The site on this fibrinogen C-terminal domain-containing protein from Dreissena polymorpha posed a mixed chemical problem. An aspartate-rich loop lay beside a surface of cysteine, valine and aromatic side chains, so one small binder had to meet charged groups, exposed backbone and nonpolar rings together. All structures and outcomes described here were computed, and none was tested by experiment.

Target sequence: MNVYCVVDSKNKRWMVIQRRKDGSVDFNRTWANYKAGFGDLSGEFWLGNEHIYQLTKDKPRQLRIDMEMFNGTKRYALYSEFKISSESEKYKLHLAGYTGDAGDCLLTACYGYGHVHSGQSFSTFDRDNDRDSNCCACVFVGGWWFNDCFNAYLNGKYFKEKDSMPYGKGINWFKINEWSTSLKFVQMSMR

Starting binder sequence: QLTKIERANLLLKSIEEKGKKFGLTEEQIEIIKVASVFKKPKAFKKYLKSKVKWTEDENGNLRYLIFNPEGGEVIFDLKTKTLYLKKN

Predicted structure:
Amino acid sequence: MNVYCVVDSKNKRWMVIQRRKDGSVDFNRTWANYKAGFGDLSGEFWLGNEHIYQLTKDKPRQLRIDMEMFNGTKRYALYSEFKISSESEKYKLHLAGYTGDAGDCLLTACYGYGHVHSGQSFSTFDRDNDRDSNCCACVFVGGWWFNDCFNAYLNGKYFKEKDSMPYGKGINWFKINEWSTSLKFVQMSMR
Amino acid sequence: QLTKIERANLLLKSIEEKGKKFGLTEEQIEIIKVASVFKKPKAFKKYLKSKVKWTEDENGNLRYLIFNPEGGEVIFDLKTKTLYLKKN
């Protein structure tokens, strides 16, 4: 398969698994689409849960998330251990070892309640695996490791700076935007 | 037997249809849809402060959302997840 890689300032190579930048790709996709991957490697895309599983199953990788607000502020999160489980285990998220300046919204419940993303199964609007009687993917329209429902959600609908956004419907990292505005740019990469 | 997804979609459809029937704006309908899935909405209450009137249960969770369109009060009960018109 073809992949998109970036080289950081320390000459380390990162494989990009997700990018958001302009809203050109619809992220409200089925389980099968999230499994296989979708979008364009040069634009917006999701690599595919099965590909991410195969690439992380034998040895956890580092995960880096780069985020930018419309005002130009840039933040990042880095996890020293990242993998997802097999499809039969619903691509469950495993993370450890947070560093960065974004505030940890995946290993902790950063908005103040016990909604932790690490350890959660992946869900889409057609396959609900979240923790509750609710369907988070049905309301927030995308694929993600929902609990009830999120502290961070990077596969939400893309909103431009001037767009009216319903609470929580966009691209969110609570410590950055408190879900009231949407992020301008997101890139998830692993190595 | 209805799946979790089927129940959720029926609820969202009901909120949409009844909200329009009762004269709610699109923004108000979206607020109700988001509220239908939040259990501990502290940050959501901060967002709601200037947009909708609400009540709380004894644990501080949202209980009722209250809207006043033309012709009466429209209430969303978060415990039963029902939307109804209460006339003056």

The minibinder had 88 residues, so every residue numbered above 100 belongs to the target. On its first helix, K4 formed salt bridges with target D128 and D130, I5 lay along the same loop, and A8 and L12 covered target C135, C138 and V139. V34 and V37 of the second helix and F38 of the following loop gathered around target F140, while the third helix faced target Y167 and F174. This design was the initial reference, and a variant replaced the reference only by outperforming it.

F44K, in the third helix, gave a poorer predicted binder than the reference. The phenylalanine had rested against target Y167, whereas the lysine found no lasting partner. Nearby contacts shifted too: binder K39 and K40 gained polar interactions with target D148, but A43 left target F174. The new polar contacts apparently did not make up for the lost packing, and F44 was retained.

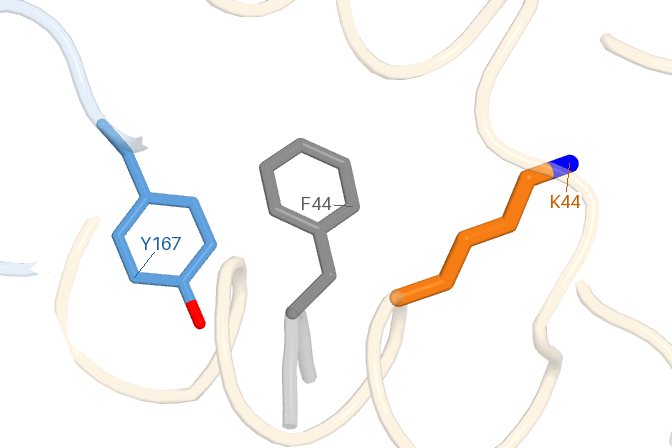
F44K beside target Y167, with the old side chain in gray, the new one in orange and the target's residues in blue. The close-ups each come from a single predicted structure, whose polar contacts are dashed; the text goes by what most predictions agree on, which may be fewer bonds.

With K33R in the second helix and A43I in the third, computed binding was essentially unchanged. Arginine, like lysine, only grazed target V139. Isoleucine kept alanine's contact with target F174 and also reached Y111, Y167 and W179. There seemed to be room among these rings for a larger nonpolar group, but the pair brought no net benefit and was not kept.

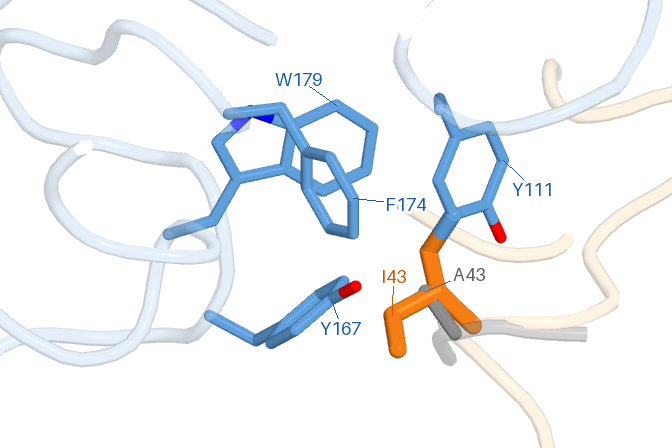
A43I with target Y111, Y167, F174 and W179.

The variant carrying L12A and K81R came out far behind in the prediction. L12 had covered target C138 and V139, while K81, on the fourth strand, had only brushed target N134. The variant could not be placed reliably on the target, leaving no new contacts to interpret. Loss of the leucine's nonpolar bulk was the likelier cause, although the substitutions were not separated. Both were discarded.

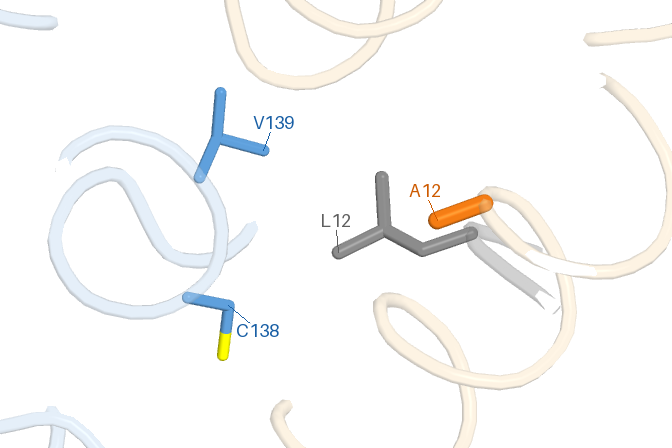
L12A with target C138 and V139.

K40S, in the loop between the second and third helices, scored level with the reference. Serine gave up the lysine's contact with target Y113, but neighboring binder K39 took over that ring, and F38 gained target C149. This rearrangement may have absorbed the loss. The reference stayed as it was.

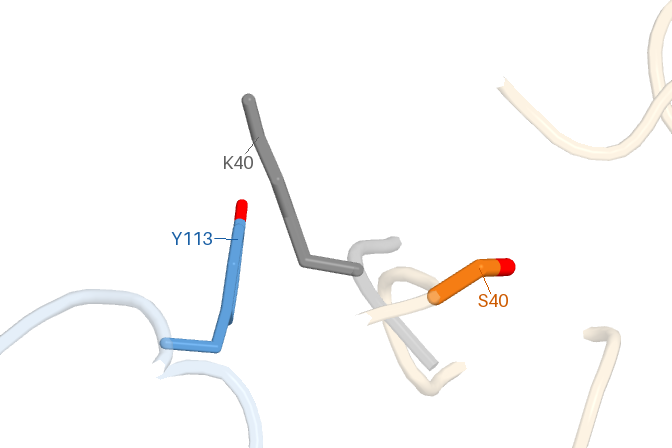
K40S near target Y113.

Predicted affinity fell sharply with L12E and S36L, in the first and second helices. No dependable bound arrangement emerged. Glutamate would put a charge where leucine had covered target C138 and V139, and shielding a charge from water without a partner is costly. That was a plausible explanation, though replacing S36, which had skimmed target N134, with a bulkier leucine could also have contributed. Neither substitution was carried forward.

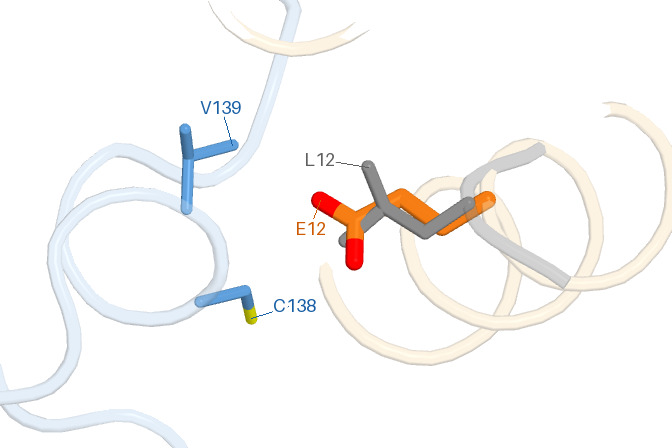
L12E with target C138 and V139.

A43D scored below the reference. Aspartate still touched target F174 and added packing and a backbone hydrogen bond with Y111, but it sat close to the like charge of target E178. The salt bridge from binder K46 to E178 disappeared, as did the contact between binder F38 and target W179. Since the variant with isoleucine here had been tolerated, charge looked a more likely problem than size. Alanine stayed.

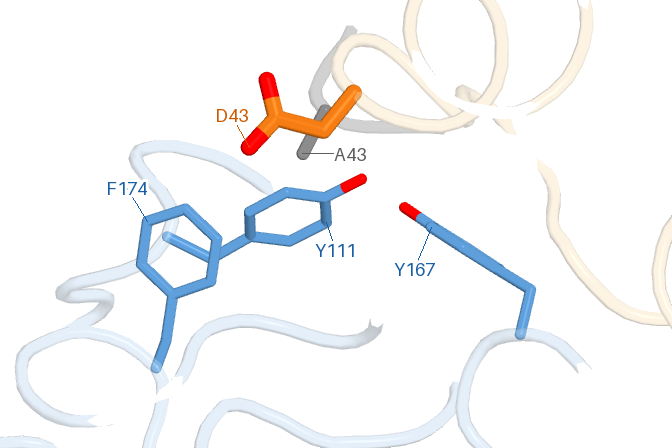
A43D with target Y111, Y167 and F174.

The loop substitution K39S left predicted affinity about where it was. Lysine had formed a salt bridge with target D132, and serine made no persistent contact in its place. The bridge evidently contributed little overall, as is common when water competes for both charges. The variant was not adopted.

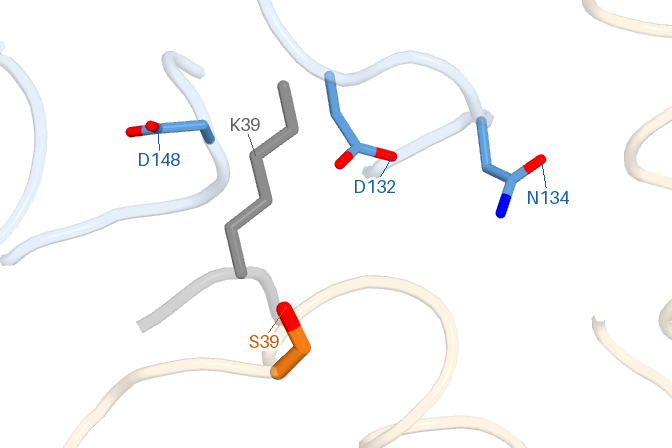
K39S near target D132, N134 and D148.

K40Q in the loop and Y47E in the third helix together came out even with the reference. Glutamine kept only a glancing contact with target Y113, while glutamate still lay against target Y167, as tyrosine had. Binder F38 exchanged Y167 for target C149, and K46 lost its bridge to target E178. An aromatic ring at position 47 thus appeared dispensable in this setting, but neither substitution was kept.

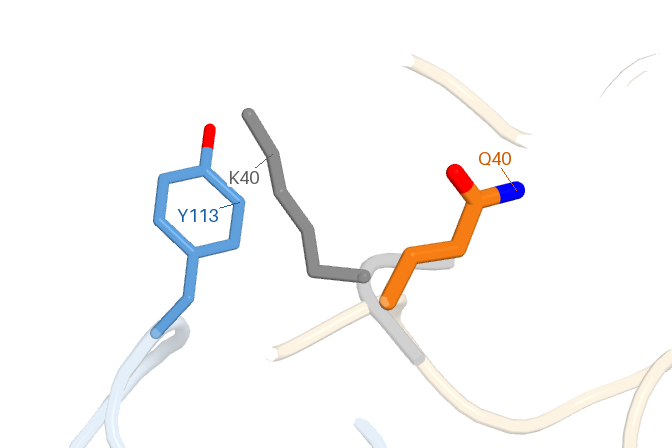
K40Q near target Y113.

Computed binding went down with L12F. Phenylalanine met the same target residues as leucine, C138 and V139. Farther away, binder K42 gained a backbone hydrogen bond to target Y111 and A43 lost target F174. These contacts did not clearly explain the decline, though a flat, rigid ring may have fitted the patch less well than a branched aliphatic chain. Leucine remained.

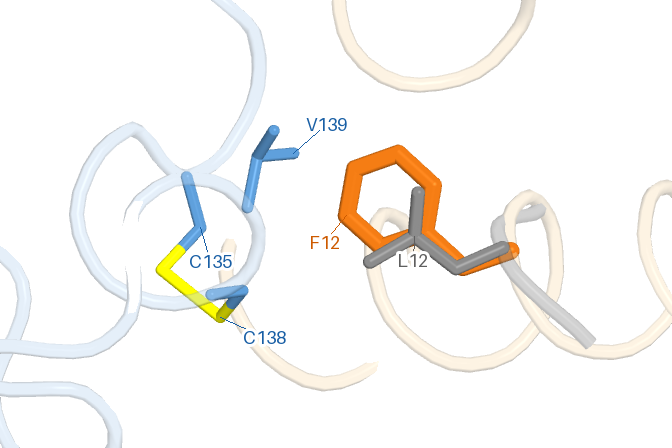
L12F with target C135, C138 and V139.

F44Y was neither a better nor a poorer predicted binder. Tyrosine preserved the packing against target Y167, although binder A43 again lost target F174. Set beside the lysine variant, which had also lost the F174 contact, this suggested that a ring against Y167 was what mattered at position 44, and that an added hydroxyl made little difference. The reference kept phenylalanine.

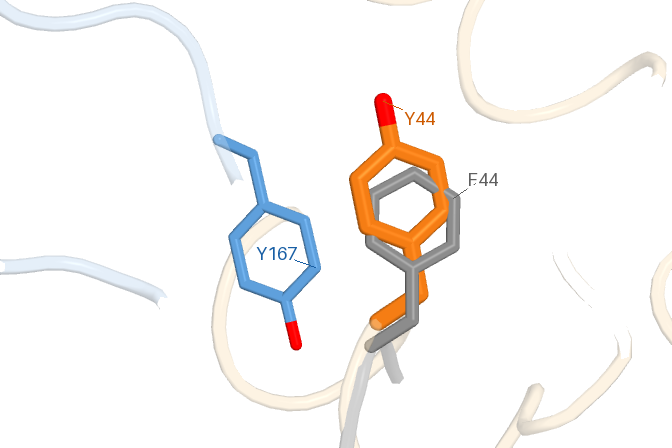
F44Y beside target Y167.

S36T, late in the second helix, came out ahead in the prediction. Serine had hardly met target N134, whereas threonine made a backbone hydrogen bond with it. Binder V37 shifted from N134 to target D132, and A43 gained a backbone hydrogen bond to target Y167 and packing against W179. The added methyl group may have settled this segment into a better position while preserving a small polar side chain. The S36T variant became the reference.

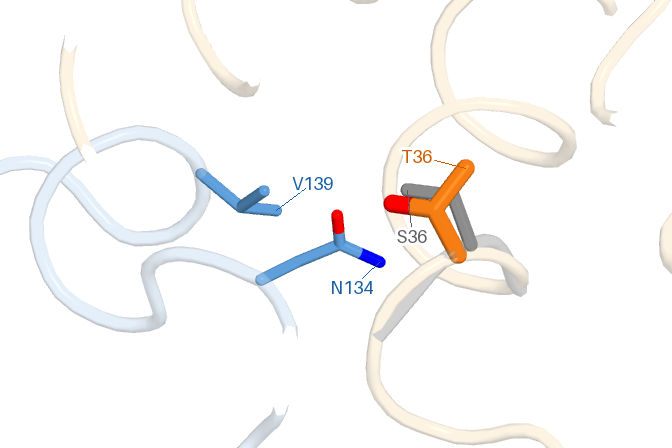
S36T with target N134 and V139.

Combining E30M in the second helix with K42R in the third produced a much poorer predicted binder. Methionine touched target P166 and K169 but could not form glutamate's salt bridge to K169. Arginine leaned on target Y113, which lysine had only grazed. Elsewhere, binder V37 regained target N134 but lost F140, and K4 lost its hydrogen bond to the N134 backbone. These losses together may have outweighed the new packing, but the effect could not be assigned to either substitution. Both were dropped.

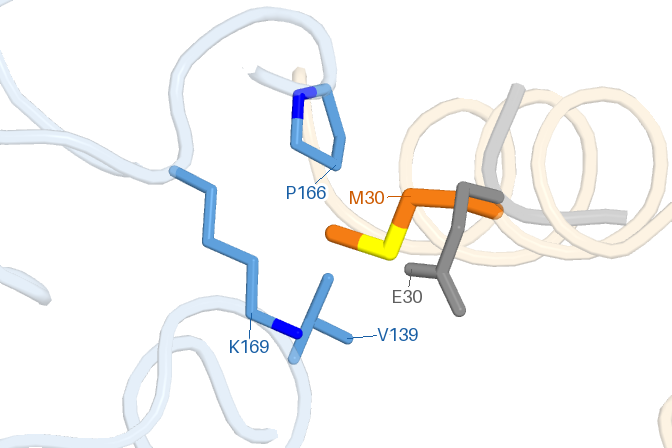
E30M with target V139, P166 and K169.

E27F, in the second helix, made no appreciable difference to computed binding. Glutamate had had no regular partner, and phenylalanine reached target S164, M165 and P166. Meanwhile, binder A43 lost its hydrogen bond to target Y167 and its contact with W179, so a gain in one place may have been offset in another. The reference still carried S36T alone.

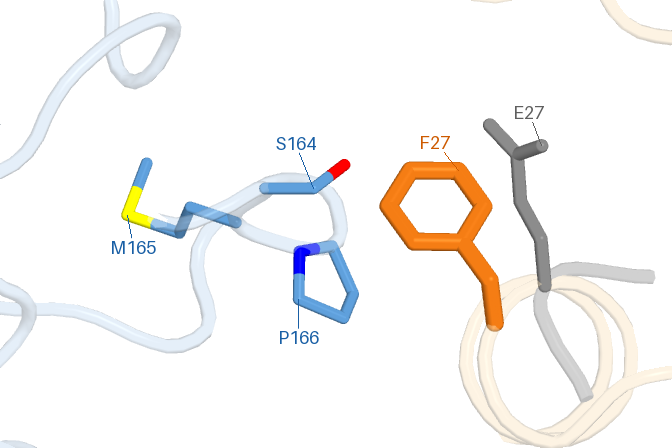
E27F with target S164, M165 and P166.

The variant with F38K in the loop and Y47L in the third helix scored far below the reference. F38 had nestled among target F140, F150, Y167 and W179, and lysine retained only F140. Leucine at 47 still met target Y167. Because an earlier variant had tolerated losing Y47, the likelier cause was the exchange of a ring for a charge within this aromatic cluster, although F38K was not tested alone. The pair was rejected.

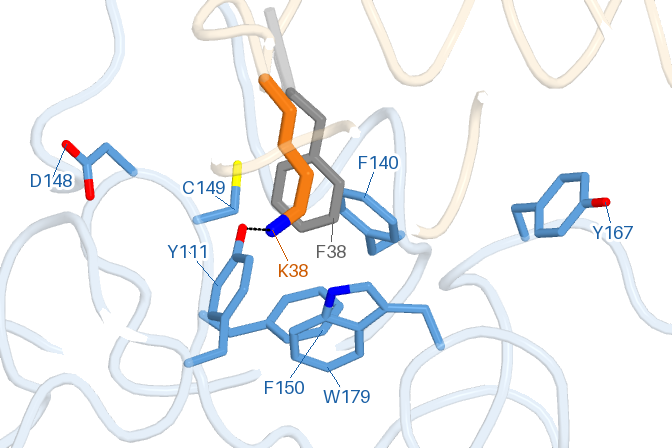
F38K with target Y111, F140, D148, C149, F150, Y167 and W179.

Predicted affinity rose with P41N, in the loop just before the third helix. Proline had made only marginal contact with target Y111 and Y113, while asparagine lay against Y111 and W179. Binder K42 now reached Y113, and A8 touched target C138. Releasing proline's backbone constraint may have let the loop fit more closely, and a flat amide can rest well against aromatic rings. P41N joined S36T in the reference.

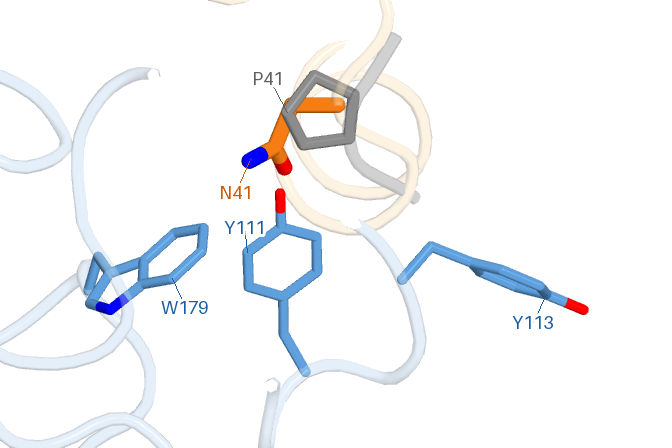
P41N with target Y111, Y113 and W179.

A8T in the first helix and E30W in the second made a better predicted binder. Where alanine had touched target C138, threonine met N134 and C135 and hydrogen-bonded to the C135 backbone. Tryptophan gave up the salt bridge to target K169 but spread across V139, F140, P166 and K169, with a hydrogen bond to the Y167 backbone. Binder I5 gained target C135 and C138, while K4 and A43 lost their hydrogen bonds to N134 and Y167, respectively. Each new side chain combined nonpolar surface with a hydrogen-bonding group, so either or both could have supplied the gain. Both were kept.

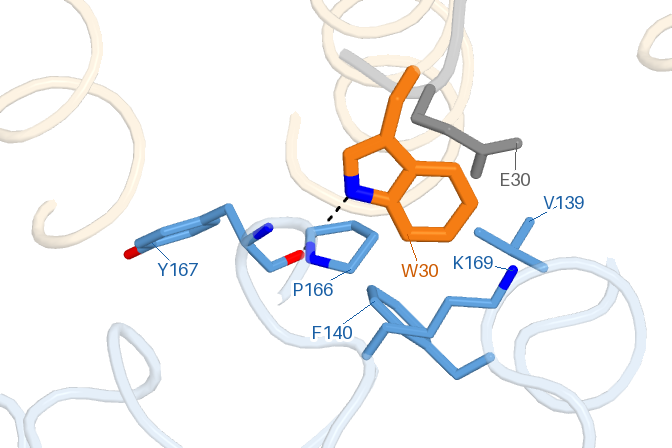
E30W with target V139, F140, P166, Y167 and K169.

The best design overall carried A8T, E30W, S36T and P41N. It came out far ahead of the starting design in the prediction, and its interface was modelled with confidence.

Final binder sequence: QLTKIERTNLLLKSIEEKGKKFGLTEEQIWIIKVATVFKKNKAFKKYLKSKVKWTEDENGNLRYLIFNPEGGEVIFDLKTKTLYLKKN

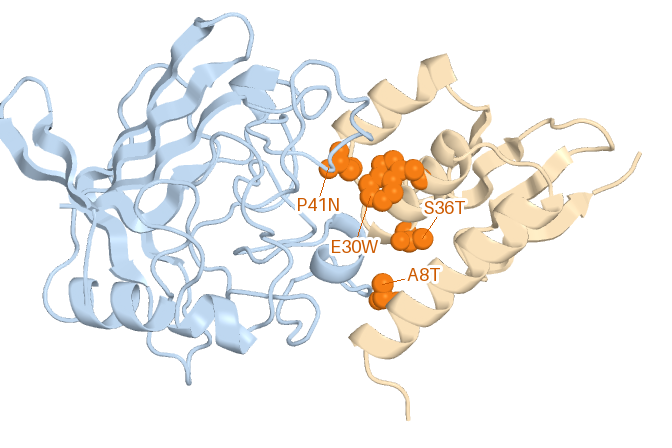
The final complex, with the target in pale blue, the binder in pale orange and the side chains that differ from the start as orange spheres.

For this target, the predictions favored a fitted nonpolar core: leucine at binder position 12 against target C138 and V139, phenylalanine at 38 among target F140, F150, Y167 and W179, and phenylalanine or tyrosine at 44 against Y167. Binder K4 and I5 on the acidic loop, and V34 and V37 around target F140, were part of both the starting and final interfaces, though they were never varied. Around that core, the predictions favored threonine at 36 for a backbone hydrogen bond, asparagine at 41 against the target's rings and, as a pair, threonine at 8 and tryptophan at 30, which both packed and bonded to the target's backbone.

Binder positions 27, 39, 40 and 47 tolerated change, and position 43 accommodated alanine or isoleucine, but extra contacts alone did not assure better computed binding. The predictions argued against lysine at 44, aspartate at 43 near target E178, and phenylalanine at 12. On the less direct evidence of paired substitutions, they also disfavored shrinking or charging position 12, placing lysine at 38, and combining methionine at 30 with arginine at 42.